Recognition of an aromatic loop surface by a helical minibinder

A surface made of loops, with aromatic rings set among charged and polar groups, poses a double problem. A partner has to cover the rings while also satisfying the polar groups from which it displaces water. The DUF5000 domain-containing lipoprotein from Chitinophaga presented such a site to a 63-residue minibinder.

The target sequence was: MFVRDQYGNYSDTLAGNWVPIYERRLDISKFREVILPGDVPFGWFVYPIPNLWNGTMWHSADKFDGMPMWFTFDMGVVAQLSRISMWQRPNEWLYMQNNVRKFEVWGMATTPPADGSWTGWEKLVEHTLVKPSGLPVGQLSQEDRDKGAEGEHMDVPVSMPKVRYIRIKILRTWTDGGYAANIQEMRFFGNDR

The starting binder sequence was: MSEERKELIKKIKEAIEAVREAMEGNDDLYEKGGLPPDEEFFSIFDKLDTIMNALVTLKAKLE

Backbone model:
Amino acid sequence: MFVRDQYGNYSDTLAGNWVPIYERRLDISKFREVILPGDVPFGWFVYPIPNLWNGTMWHSADKFDGMPMWFTFDMGVVAQLSRISMWQRPNEWLYMQNNVRKFEVWGMATTPPADGSWTGWEKLVEHTLVKPSGLPVGQLSQEDRDKGAEGEHMDVPVSMPKVRYIRIKILRTWTDGGYAANIQEMRFFGNDR
Amino acid sequence: MSEERKELIKKIKEAIEAVREAMEGNDDLYEKGGLPPDEEFFSIFDKLDTIMNALVTLKAKLE
């Protein structure tokens, strides 16, 4: 059985070791900010948290004691996630400055602890961006530009629990001694039915 | 580490704080300006943040 969403994505039919998977891009109109102790959720009015999903850039507050940093938001629905996509700040910023180099996506289905602790959170994916060319920071090949435009696409294991709340944990940026992070966009795909 | 190197690191930290304060001032003006998006505030933020990245990188190299 195939299910095809508006982006042309589909799951395969049953073929031996396959399981049919329904997915769609989750409805961003349901997404809401969550501010918890220890988060770096609000940085700047010019680049606020909702920009992560509304098609513009998000930029964190400064955290001069370094990585890791994290922030939280509510998808507004409980979903079985299947894919997560992420884009860097594009063009001349690719693979440099505050763009994320290594991050984790965590989730939980119920209201997070009010004290901001990690109790009950489950790590869904862990991802390290690899600059295709291997050129030094500040130099870009066409391959690097193509990968930046394509974005980073991560499968979420089928064994992961259903989640509603998301926490993004940033471990590295492309700046040595990193103090802040930016992300152009993230998209979440799954079964929210 | 030499005393001169420690003093240089201290001065770089002071510069980082000054740039951060300027970025905060720019962002506060943006919030309070009341006008539709003004690319000037975004441009100022981007330039100051580029300077911040350079200072942080220099500090990391010295430490």

All structures were computed, and every effect described rests on a prediction model's interface score rather than on measurement.

In the starting model, the binder's first helix lay against target W44, F45, V46, D62 and F64. Its second helix shared some of those partners and also reached target Y47, H59, R89, Q97, N98 and the loop from T175 to Y179. Each variant was made from, and compared with, the best design so far, called the template. Mutations always refer to the binder, and both chains happen to have an F45.

The first variant, M23K in the first helix, was predicted to boost binding greatly. Methionine had rested against target W44. Lysine kept that contact and added a salt bridge to target D62, while binder P37 and F41 gained contacts with target F45. Lysine probably suited the position because it offers both a hydrocarbon stem for the ring and a positive tip for the carboxylate. This variant became the template.

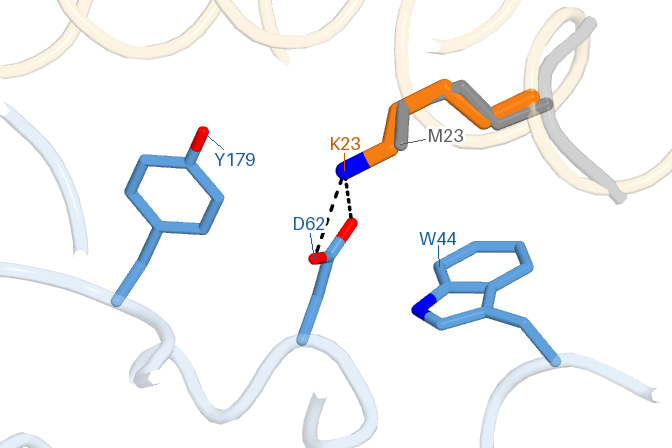
M23K is shown with target W44, D62 and Y179, with the old side chain in gray, the new one in orange and the target residues in blue. These views use one predicted model apiece and draw its polar contacts as dashes; only those that persist from model to model count as bonds in the text.

The combination E24G/E31D/P37S/M52A was inferior by the score and was set aside. D31 still met target F45, but G24 only grazed target W44, and S37, in the binder's loop, lost proline's hold on target F45 and V46. In the second helix, A52 gave up target F64 and most of the contact with Y179. Packing thinned in several places, so no single mutation could be blamed.

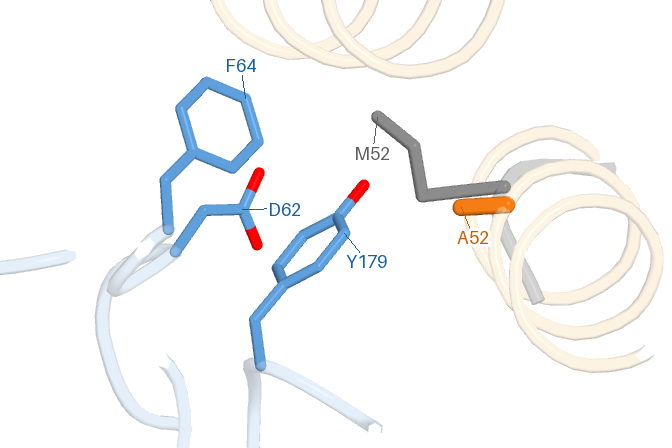
M52A is shown with target D62, F64 and Y179.

E24L left predicted binding about the same, and the template was kept. Leucine lay against target W44 as glutamate had, which suggested that a more hydrophobic side chain had little to add there.

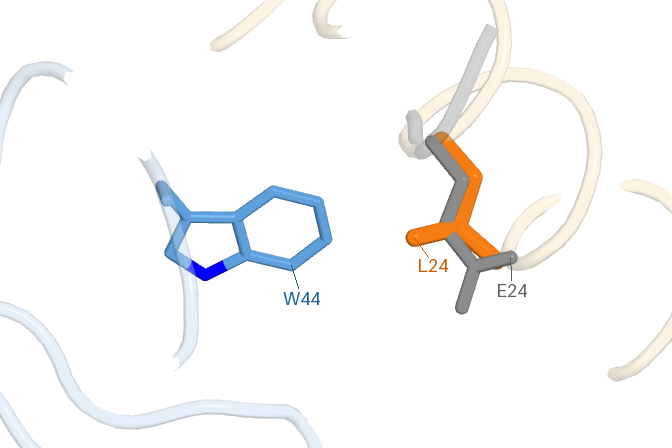
E24L is shown beside target W44.

With P37I/F41Y/F45L/V56Q, predicted binding was much weaker. I37, Y41 and Q56 retained their predecessors' partners, whereas L45 stayed against target W44 and Y47 but no longer reached H59. The first helix also lost contacts with target W44, F45 and F64. Removing the ring at binder position 45 may have loosened the fit, although its effect could not be separated from the others.

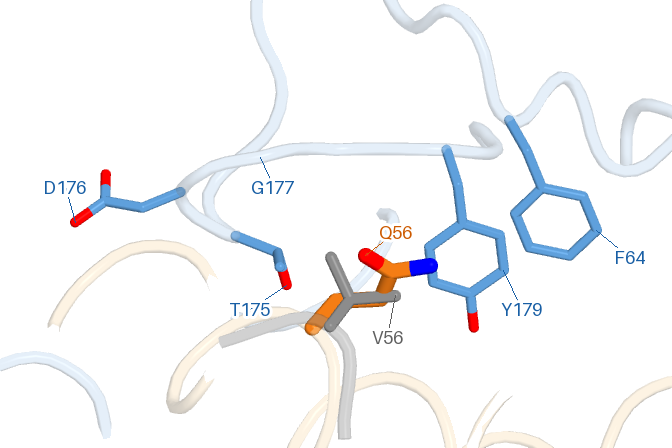
V56Q is shown with target F64, T175, D176, G177 and Y179.

K23A was predicted to diminish binding sharply. Alanine still touched target W44, but the salt bridge to target D62 disappeared, as did the contacts of binder P37 and F41 with target F45. Touching the tryptophan was apparently not enough without a charge that could reach the aspartate.

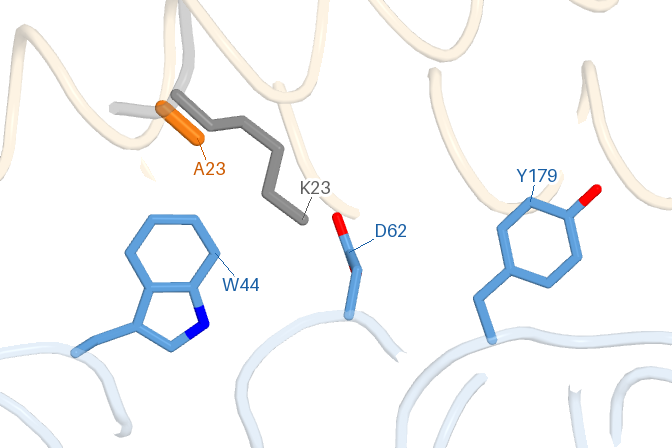
K23A is shown with target W44, D62 and Y179.

The variant K23H/M52I/N53L/V56F was far inferior by the score. The model could not place this binder reliably, so its contacts could not be interpreted. Among the residues replaced were the lysine paired with target D62 and the asparagine that had hydrogen-bonded to target N98, T175 and Y179, but the share of each mutation was unknown.

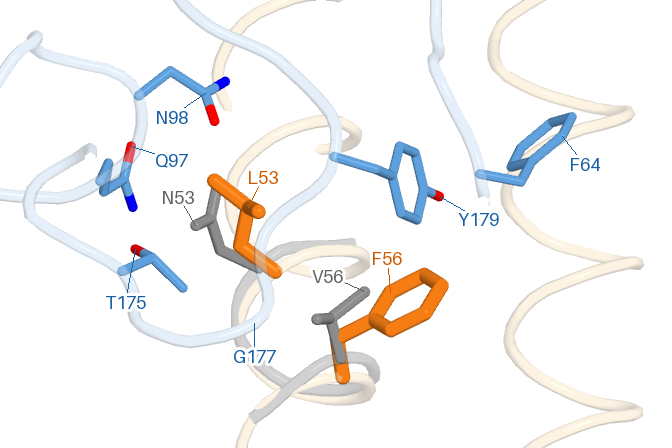
N53L and V56F are shown with target F64, Q97, N98, T175, G177 and Y179.

F41I, early in the second helix, was predicted to be very harmful. Phenylalanine had covered target F45 and V46, while isoleucine scarcely reached V46, and binder P37 lost contact with both. The shorter, branched side chain probably could not span the gap or support the neighboring binder loop as the ring had.

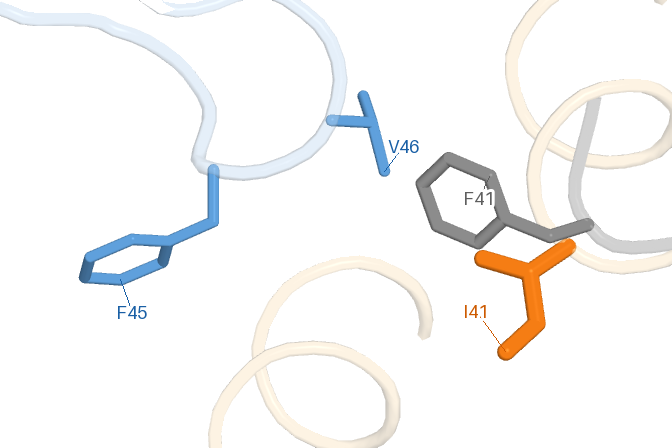
F41I is shown with target F45 and V46.

M52S was predicted to strengthen binding. Methionine had lain against target F64 and Y179, whereas serine made a hydrogen bond to Y179. Binder D49 and N53 lost their own hydrogen bonds to that tyrosine, but binder I16, E17 and R20 gained contacts with target Y179, F64 and D62, respectively. A small polar residue may have let the first helix settle closer while supplying a hydroxyl that the earlier alanine lacked. The template now carried M23K/M52S.

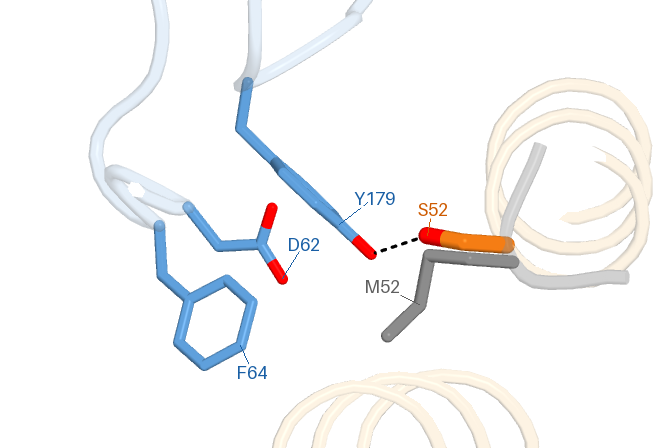
M52S is shown with target D62, F64 and Y179.

Predicted binding was far weaker with D46P. Aspartate had formed a salt bridge with target R89 and leaned on W93, while proline only brushed target Y47 and R89. Binder P37 and F41 again came away from target F45. Proline both removes the charge and tends to distort a helix, and either could have contributed.

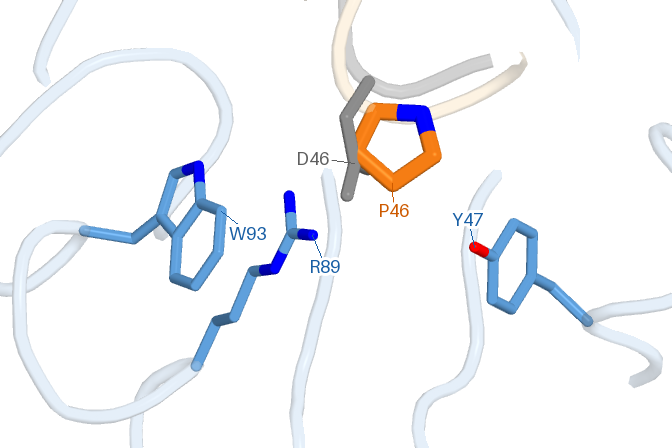
D46P is shown with target Y47, R89 and W93.

E17Y, in the first helix, was predicted to be harmless but of no clear benefit, and it was not adopted. Tyrosine contacted target F64 just as glutamate had, so pairing two rings seemed to bring no advantage.

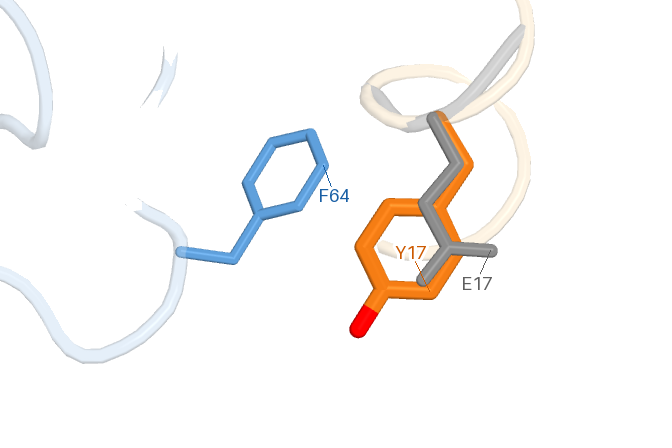
E17Y is shown beside target F64.

E17F was likewise about level with the template by the score and was not retained. Phenylalanine kept the contact with target F64, although binder S52 lost its hydrogen bond to target Y179. Position 17 appeared tolerant, and that hydrogen bond was perhaps not the main benefit of S52.

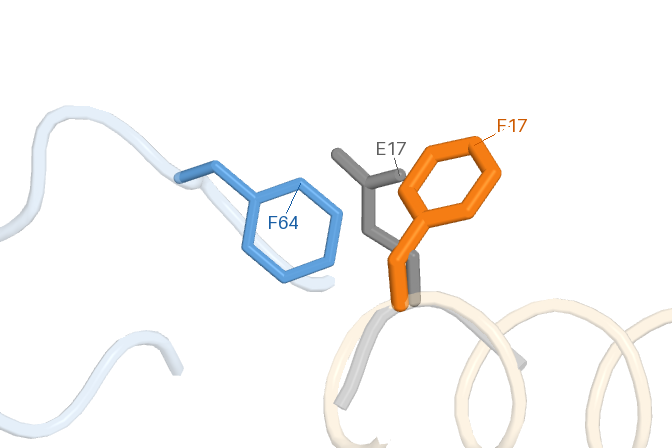
E17F is shown beside target F64.

K23M, which restored the starting residue, was predicted to weaken binding greatly. Methionine stayed against target W44 but could not pair with D62, and binder P37 and F41 lost their contacts with target F45. Binder R20 formed a salt bridge to target D62 instead, yet did not make up the loss. The placement of the positive charge therefore seemed to matter, possibly through its effect on how the binder was seated.

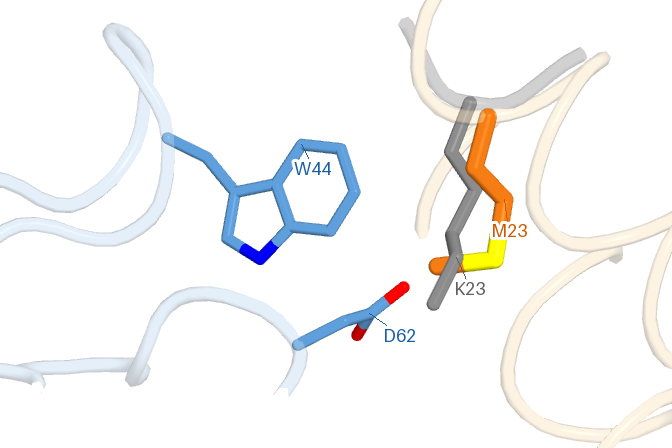
K23M is shown with target W44 and D62.

F45Y, in the binder's second helix, was much inferior by the score. Tyrosine preserved the packing against target W44, Y47 and H59 and even added hydrogen bonds to W44 and H59. The contacts did not explain the result, though the cost of burying a hydroxyl in a snug site was one possibility.

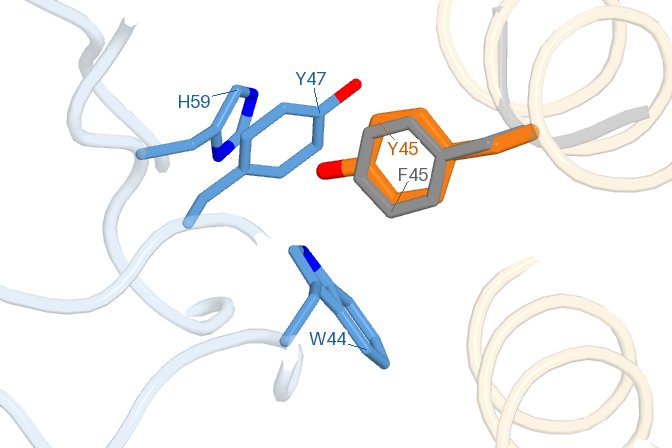
F45Y is shown with target W44, Y47 and H59.

N53L was predicted to diminish binding severely. Asparagine had hydrogen-bonded to target N98 and T175. Leucine, of similar size, lay against target Q97, N98 and T175 but could form no such bonds. Binder E17 also lost target F64, and binder V56 lost target T175. This polar patch appeared to need a hydrogen-bonding partner as well as a matching shape.

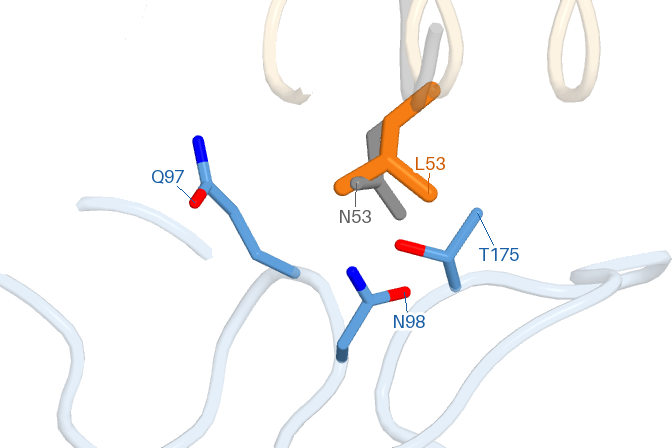
N53L is shown with target Q97, N98 and T175.

The combination R20H/D27Q/D49E/T50I was predicted to be helpful and became the template. H20 added a hydrogen bond to target D62 while remaining against F64. Q27 preserved aspartate's contacts with target W44 and F45, including the hydrogen bond to the backbone of F45. E49 kept a hydrogen bond to target N98, lost the one to H59 and remained close to the like charge of target D62. I50 exchanged threonine's hydrogen bond to target Q97 for packing against W93. The new bond to the aspartate and the added cover for the tryptophan were plausible contributors, but none of the four mutations was tested alone.

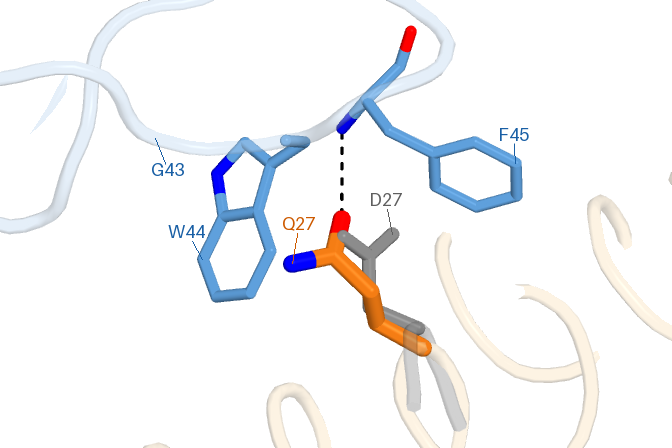
D27Q is shown with target G43, W44 and F45.

E31K made no appreciable difference to predicted binding and was not carried forward. Lysine rested against target F45 as glutamate had, suggesting that the contact depended little on the sign of the charge.

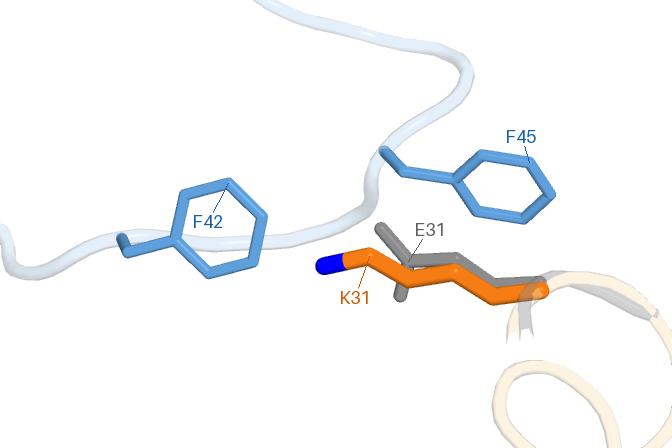
E31K is shown with target F42 and F45.

The best design overall was thus R20H/M23K/D27Q/D49E/T50I/M52S, which was far superior to the starting binder by the score and had a confidently predicted interface.

Its sequence was: MSEERKELIKKIKEAIEAVHEAKEGNQDLYEKGGLPPDEEFFSIFDKLEIISNALVTLKAKLE

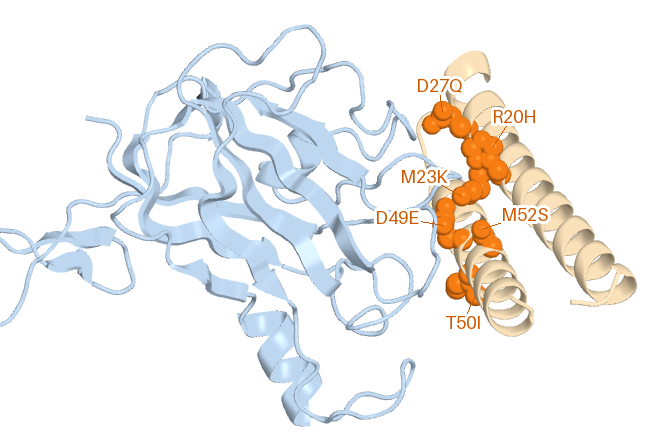
The whole final complex is shown with the target in pale blue, the binder in pale orange and the side chains that differ from the start as orange spheres.

Against this target, the predictions favor a lysine at binder position 23, lying along target W44 and pairing with D62. They favor phenylalanine at position 41, over target F45 and V46, and at position 45, among target W44, Y47 and H59. The preferred polar anchors are an aspartate at 46 for target R89 and an asparagine at 53 for the patch around target N98, with a small serine at 52. Histidine at 20, glutamine at 27, glutamate at 49 and isoleucine at 50 are favored as a set, while positions 17, 24 and 31 accepted the single substitutions tried without gain. The changes to avoid, by the same predictions, are removing the charge at 23, replacing the ring at 41 with a branched chain, adding a hydroxyl at 45, placing proline at 46 and exchanging the amide at 53 for a hydrocarbon.